Engineer: What surface of this bacterial glycoside hydrolase does our nanobody cover?

The target sequence is MATANTGKKRVIFFLKANPGDEVCVAGTFNNWDATACRLEDSDDTGNFKRSMFLPQGRHEYKFVVNGVWCMDTGCAEWTSNGMGTLNSVLNV

The starting nanobody is EVQLVESGGGLVQAGGSLRLFCAASGFTFSRYDMAWLRQAPGKRREWVALISLFGRTLYADSVKDRFTISRDNAKNTVSLQMNSLKPEDTAIYFCAREDGPDGFLWGQGTQVTVSS

A model of the two together, with the target as the first chain:
């Protein structure tokens, strides 16, 4: 009876930042944990990436750069969080 | 003490232009996303424009191609150039700093009134 939940799909988070930065992604998928999901800049060019499997559906997220929250401005969709900030929206 | 002080508001006719300024102090300005929000009478505060710590910009659909946000990290300022103003742009405009997933920190605001 274990039909695997195949609703998860690979997504790639990308942020152009500065070499040497610490970049994480946080959102509804990790309970907004600012440190759990680190992006890597494997060639030290400031091109940070992380591949993740996420359930199908709508997710909200932000990047965390050196401990400071910021938008994914490369994402075409965003939503107000009711307090005046924006979260990036990813539909999987 | 974090301070955001807005200026440049006023009365302008529809079709006109206005430039808002925000002076920031009390934090490392270059590390934060900055934004403009606005609140029209009887409405909730809404987001208008954002400029990231990397200088990348986003705009609400209602102001896209009419408003331009910019920042000067050397002067700790954010600007909002508002062109082709409409009466529905009438609001108090607030400069804001990113404050995590739950909110911005914002200043006291500057009034913009667009008459027809």
């Amino acid at each position: 009876m274990a039909t695997a939940n195949t609703g998860k799909k690979r997504v790639i988070f990308f942020l152009k930042a500065n070499p040497g930065d610490e970049v994480c992604v946080a959102g509804t998928f990790n309970n907004w944990d600012a440190t759990a999901c680190r992006l890597e800049d494997s060639d030290d060019t400031g091109n940070f990436k992380r591949s993740m499997f996420l359930p199908q559906g709508r997710h909200e997220y932000k990047f965390v750069v050196n401990g400071v929250w910021c938008m994914d401005t490369g994402c075409a969709e965003w939503t107000s969080n009711g307090m005046g900030t924006l979260n990036s929206v990813l539909n999987v | 003490e974090v301070q955001l002080v807005e200026s440049g508001g006023g009365l302008v006719q529809a079709g006109g232009s206005l430039r808002l300024f925000c002076a920031a102090s009390g934090f490392t300005f270059s590390r934060y996303d900055m934004a403009w929000l606005r609140q029209a009478p009887g409405k909730r505060r809404e987001w208008v424009a954002l400029i990231s710590l990397f200088g990348r910009t986003l705009y609400a659909d209602s102001v896209k191609d009419r408003f331009t946000i910019s920042r000067d990290n050397a002067k700790n300022t954010v600007s909002l150039q508002m062109n082709s103003l409409k009466p529905e742009d009438t609001a108090i405009y607030f400069c804001a700093r990113e404050d995590g997933p739950d909110g911005f920190l914002w200043g006291q605001g500057t009034q913009v009134t667009v008459s027809s």

Analyst: Mostly strands and adjoining loops, including target Val65, Val68, Trp69, Cys70, Met71, Trp78 and Gly84 through Leu86. Every structure and outcome here is a computed prediction, not a laboratory measurement. Numbering runs sequentially along each chain, and residues are the binder's unless I say target.

Engineer: What about Tyr32 to Phe with Leu58 to Val?

Analyst: Computed binding is about level, so the starting design remains the current lead. Either CDR1 ring rests against target Val68, suggesting the hydroxyl is dispensable. In CDR2, valine keeps target Thr73 and Trp78 and adds Met71, without evident benefit.

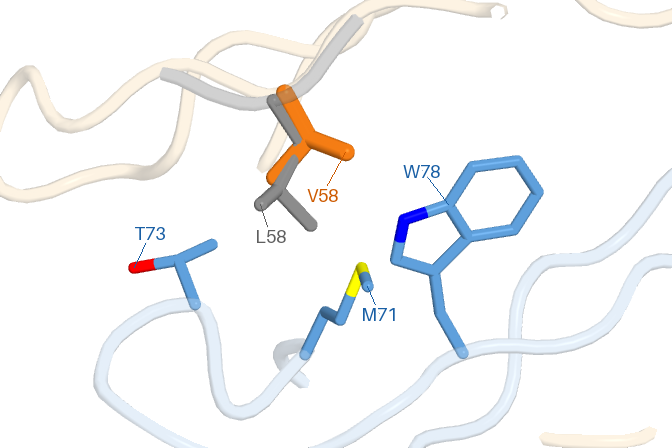
Leu58 to Val, with the old side chain gray, the new orange, and target Met71, Thr73 and Trp78 blue. The close-ups each come from a single predicted structure, whose polar contacts are dashed; some don't hold up in repeat predictions, and the text doesn't count them.

Engineer: Gly100 to Gln, Pro101 to Leu and Gly103 to Thr?

Analyst: This CDR3 design is predicted to bind worse. Leucine keeps proline's contacts with target Trp32 and Trp69 but loses the backbone hydrogen bond to target Asn81. Replacing both glycines may also restrict the loop's shape.

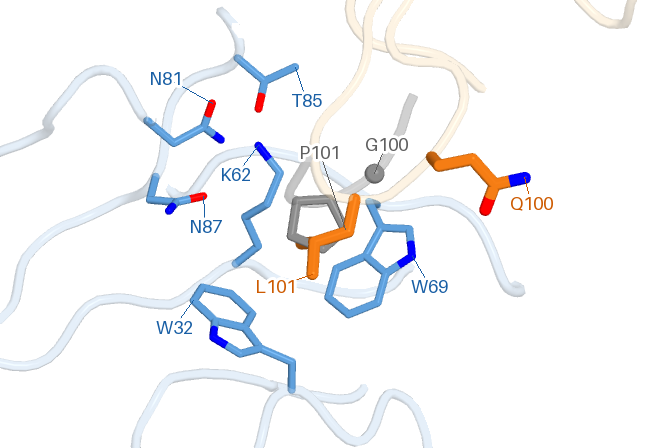
Pro101 to Leu and Gly100 to Gln near target Trp32, Trp69 and Asn81.

Engineer: Asp33 to Glu, Leu50 to Pro and Asp102 to Met?

Analyst: The modelled interface deteriorates sharply, leaving no reliable placement. In the current lead, Asp33 in CDR1 hydrogen bonds to the backbone of target Met71, a residue Leu50 also touches. A longer acid might misalign that bond, and proline might distort the binder's strand.

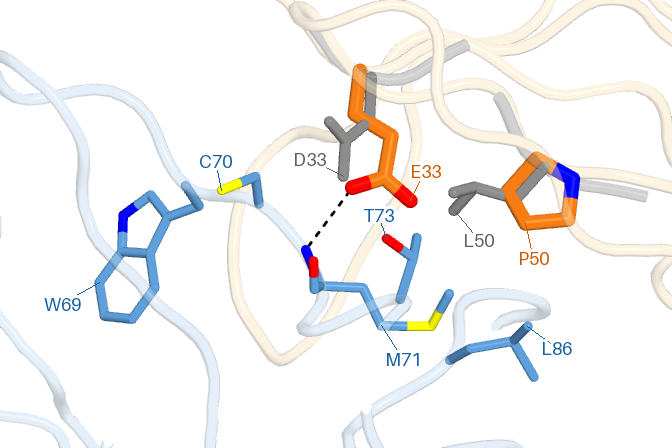
Asp33 to Glu and Leu50 to Pro beside target Cys70 and Met71.

Engineer: How about Gly100 to Ser with Pro101 to Asp?

Analyst: Computed binding goes far down, and the new contacts are uncertain. Aspartate plausibly suits the target's tryptophans poorly compared with proline's nonpolar ring, though the serine may contribute.

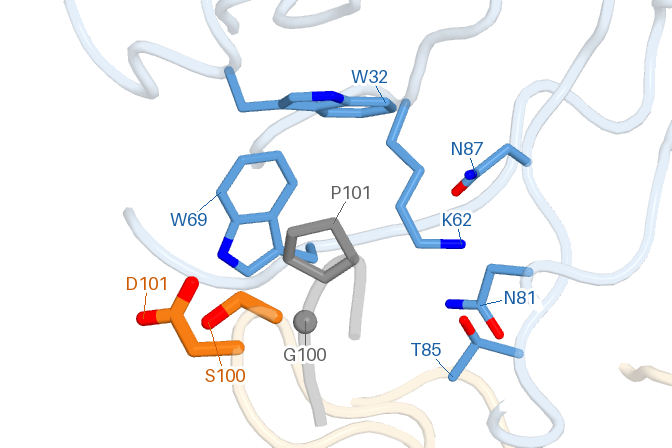
Pro101 to Asp and Gly100 to Ser, overlaid on the earlier pose near target Trp32 and Trp69.

Engineer: And Pro101 to Arg alone?

Analyst: Predicted binding hardly moves, so proline stays. Arginine still lies against both target tryptophans, but the backbone hydrogen bonds to target Asn81 and Thr85 disappear, as does Arg56's packing against target Lys16.

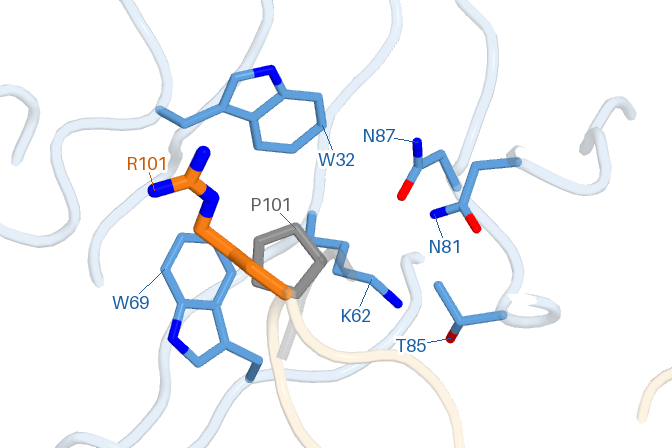
Pro101 to Arg with target Trp32, Trp69, Asn81 and Thr85.

Engineer: Asp33 to Ile with Asp102 to Tyr?

Analyst: That pair is computed to be strongly unfavorable, with no trustworthy arrangement. Isoleucine's side chain cannot hydrogen bond to target Met71, and tyrosine adds bulk where Asp102 only grazes target Met83 and Thr85. Either could matter.

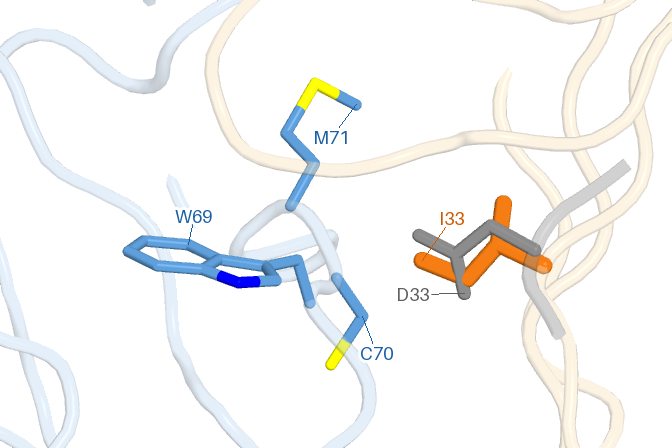
Asp33 to Ile near target Trp69, Cys70 and Met71.

Engineer: Leu50 to Gln, Phe54 to Val and Arg56 to His?

Analyst: The design is predicted to bind much more weakly and cannot be placed with confidence. These CDR2 changes may strip nonpolar contact: Phe54 covers target Leu15, Ala17 and Val65, a wide patch for valine, while glutamine puts a polar group by target Met71.

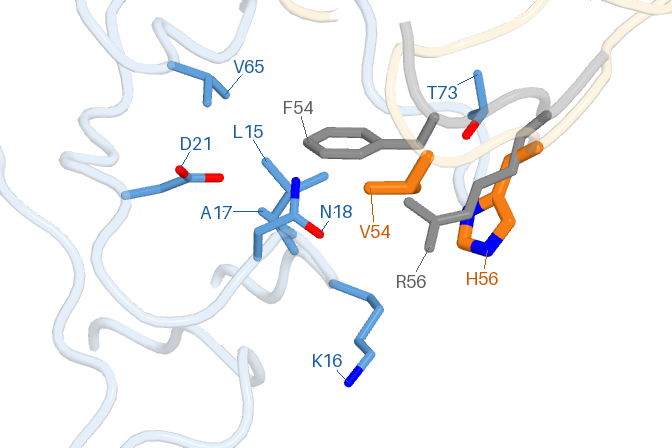
Phe54 to Val and Arg56 to His near target Leu15, Lys16, Ala17 and Val65.

Engineer: What of Asp33 to Leu, Tyr59 to Arg and Phe104 to Met?

Analyst: Computed binding drops steeply, with the geometry unresolved. Leucine lacks aspartate's hydrogen-bonding group, and methionine replaces a CDR3 ring lying over target Gly84 and Thr85. Their effects cannot be separated from Arg59's.

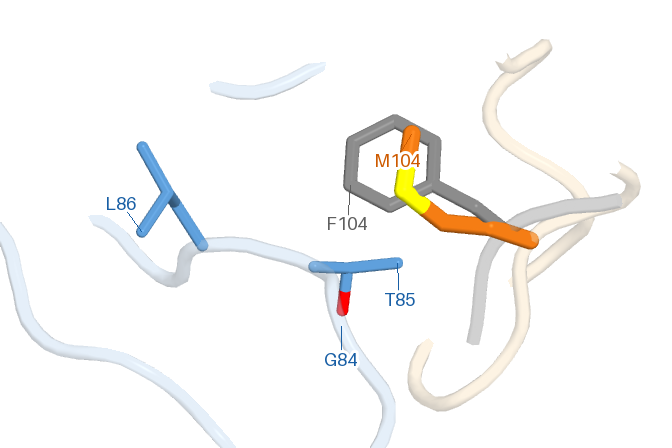
Phe104 to Met beside target Gly84, Thr85 and Leu86.

Engineer: Asp33 to Ser, Phe54 to Gln and Gly103 to His?

Analyst: It is predicted to bind far worse, without a dependable structure. Serine may be too short to reach the backbone of target Met71, and glutamine seems a poor match for the nonpolar patch under Phe54.

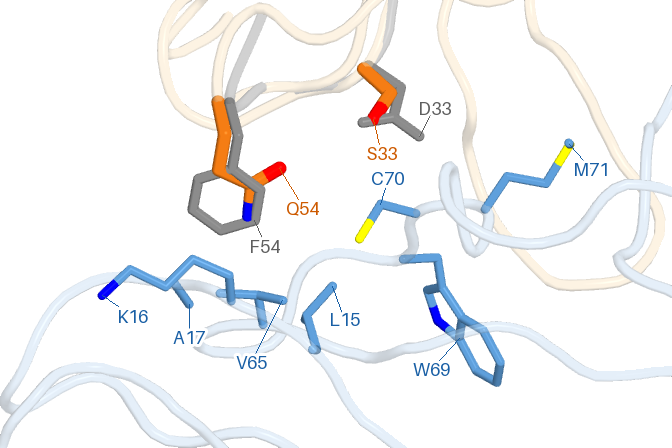
Phe54 to Gln and Asp33 to Ser near target Leu15, Val65 and Met71.

Engineer: Leu53 to Met, Arg56 to Gly and Phe104 to Tyr?

Analyst: The modelled interface improves, making this the current lead. Where leucine meets target Cys70, the longer, flexible methionine also reaches target Val65 and Val68. Phe54 gains target Cys70, and Tyr104 keeps the old ring's contacts. The added packing may outweigh Arg56's lost hydrogen bond to target Lys16 and Pro101's lost contact with target Trp32, but no change is isolated.

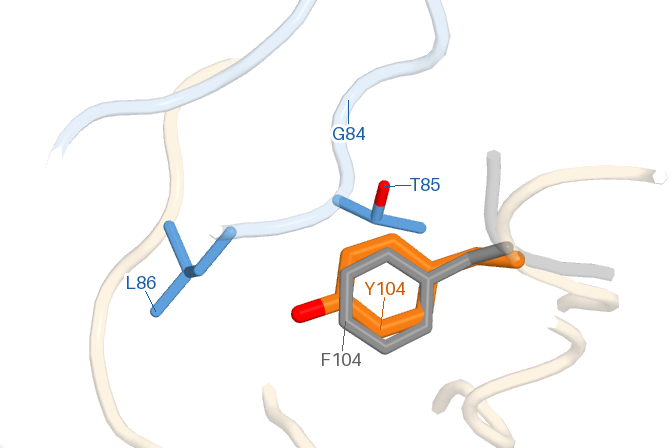
Phe104 to Tyr beside target Gly84, Thr85 and Leu86.

Engineer: From there, Arg31 to His with Pro101 to Ile?

Analyst: The pair is computed to be roughly neutral and is not kept. Histidine loses the CDR1 hydrogen bond to target Asn66's backbone, and isoleucine only brushes target Trp69. Leu58 picks up target Met71, perhaps compensating.

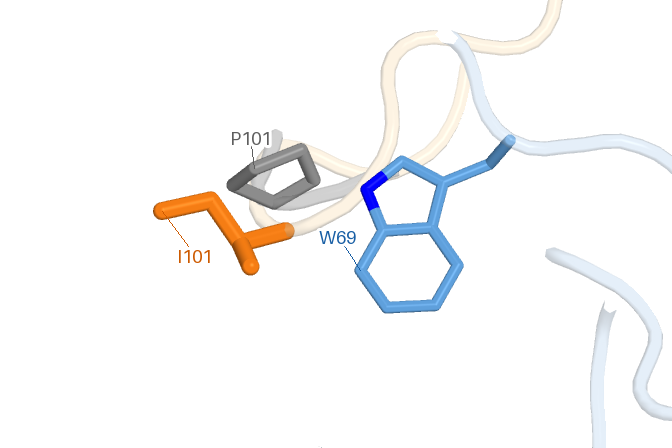
Pro101 to Ile next to target Trp69.

Engineer: Ser52 to Arg, Asp102 to Asn and Tyr104 to His?

Analyst: Predicted binding is much weaker, and the binder's position is uncertain. Arginine may crowd the spot where little Ser52 skims target Thr73, while histidine offers target Gly84 and Thr85 a smaller, more polar ring.

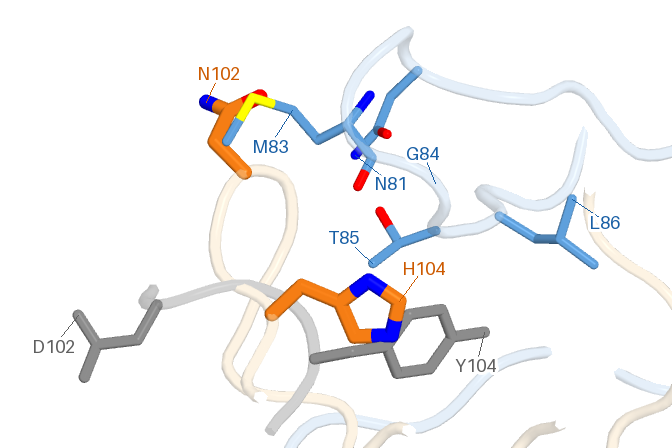
Tyr104 to His and Asp102 to Asn near target Met83, Gly84 and Thr85.

Engineer: What does Pro101 to Arg do in this background?

Analyst: Computed binding goes up, and arginine joins the current lead. Proline here lies against only target Trp69, whereas arginine also reaches target Trp32. Its long, positively charged side chain suits aromatic faces. The starting proline already touches both rings, which may explain why the same change is neutral there.

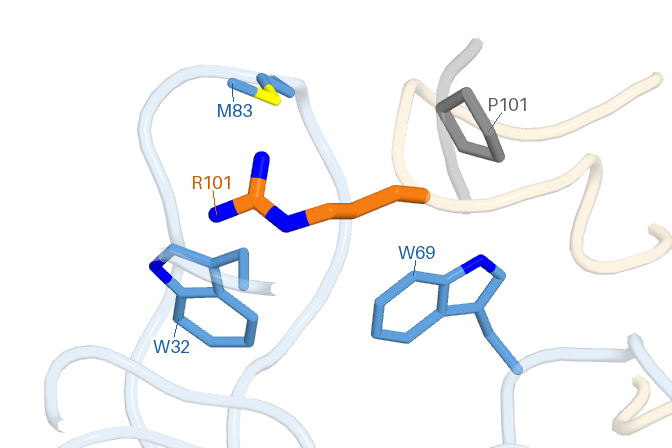
Pro101 to Arg with target Trp32, Trp69 and Met83.

Engineer: Phe54 to Tyr, Tyr59 to Val and Tyr104 to Ser?

Analyst: The modelled interface deteriorates. Tyr54 gains a hydrogen bond to target Asp21 but gives up target Leu15 and Cys70. Ser104 trades ring packing for a hydrogen bond to target Gly84's backbone. The new bonds apparently do not repay the lost packing.

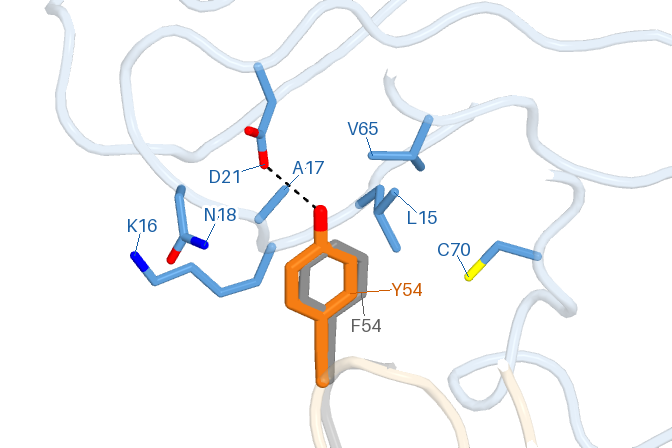
Phe54 to Tyr near target Leu15, Asp21 and Cys70.

Engineer: And Tyr32 to Phe by itself?

Analyst: It is predicted to bind about equally well, so tyrosine stays. Both rings contact target Val68, again suggesting the hydroxyl adds little.

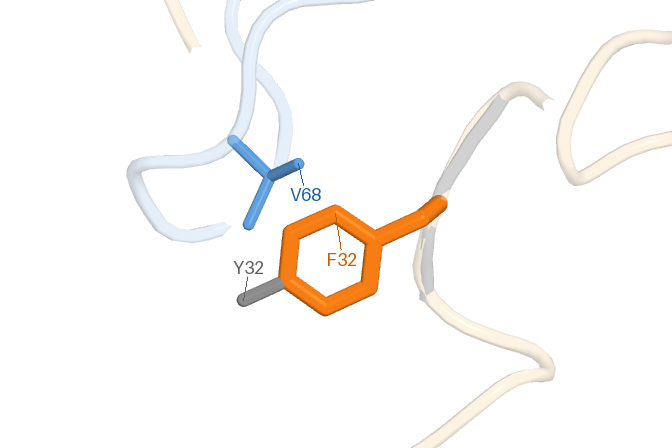
Tyr32 to Phe next to target Val68.

Engineer: Phe54 to Tyr with Tyr104 to Lys?

Analyst: This design is predicted to bind more weakly. Tyr54 makes the same trade as before, and Lys104 leaves target Gly84 and Thr85. Met53 also loses target Val68, and Glu98 its salt bridge to target Lys62. Either change could be responsible.

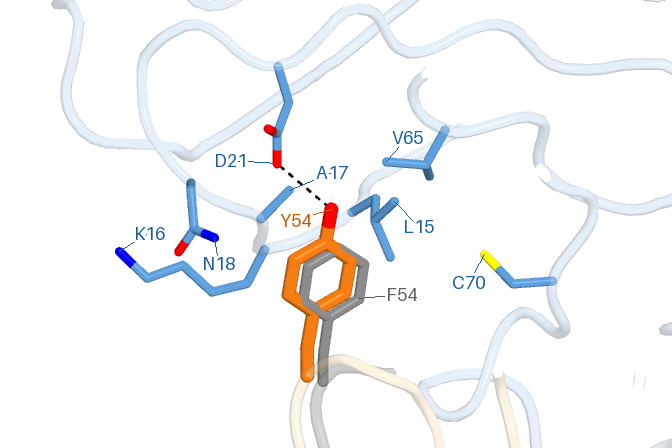
Phe54 to Tyr near target Ala17, Asp21 and Val65.

Engineer: Tyr59 to His with Tyr104 to Ile?

Analyst: That design is predicted to bind more tightly and becomes the current lead. The changed residues' own contacts don't explain it: His59, like tyrosine, just grazes target Trp78, and Ile104 touches target Gly84 and Thr85 less than before. The benefit may be indirect, since framework Trp47 gains target Thr85 and Glu98 adds a hydrogen bond to target Leu86's backbone.

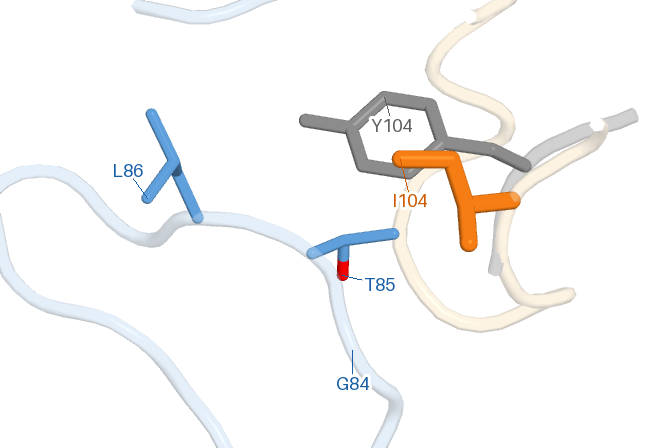
Tyr104 to Ile beside target Gly84, Thr85 and Leu86.

Engineer: Which design is best overall?

Analyst: That one, predicted to bind far better than the start. It carries Leu53 to Met, Arg56 to Gly, Tyr59 to His, Pro101 to Arg and Phe104 to Ile.

Its sequence is EVQLVESGGGLVQAGGSLRLFCAASGFTFSRYDMAWLRQAPGKRREWVALISMFGGTLHADSVKDRFTISRDNAKNTVSLQMNSLKPEDTAIYFCAREDGRDGILWGQGTQVTVSS

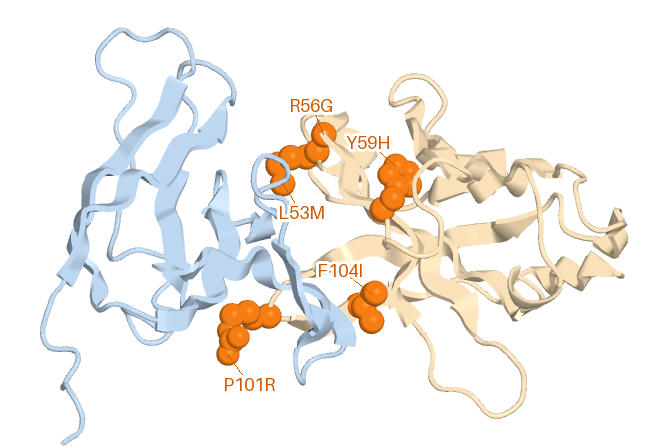
The whole final complex, target pale blue and binder pale orange, with side chains that differ from the start as orange spheres.

Engineer: So what does this target want from a binder?

Analyst: The predictions favor nonpolar Met53 and Phe54 over the target patch of Leu15, Val65, Val68 and Cys70, with either Tyr or Phe at 32 and Trp47 against target Trp78. They favor acids for the polar contacts: Asp33 at target Met71's backbone and Glu98 at target Lys62. Arg101 across target Trp32 and Trp69 is the only gain traced to a single change, and it depends on its background. Position 104 accommodates Phe, Tyr or Ile.

They disfavor designs that replace Asp33, make position 54 smaller or more polar, put aspartate at 101, or put Ser, His or Lys at 104. Each of those comes with other changes, so the individual warnings remain inferences.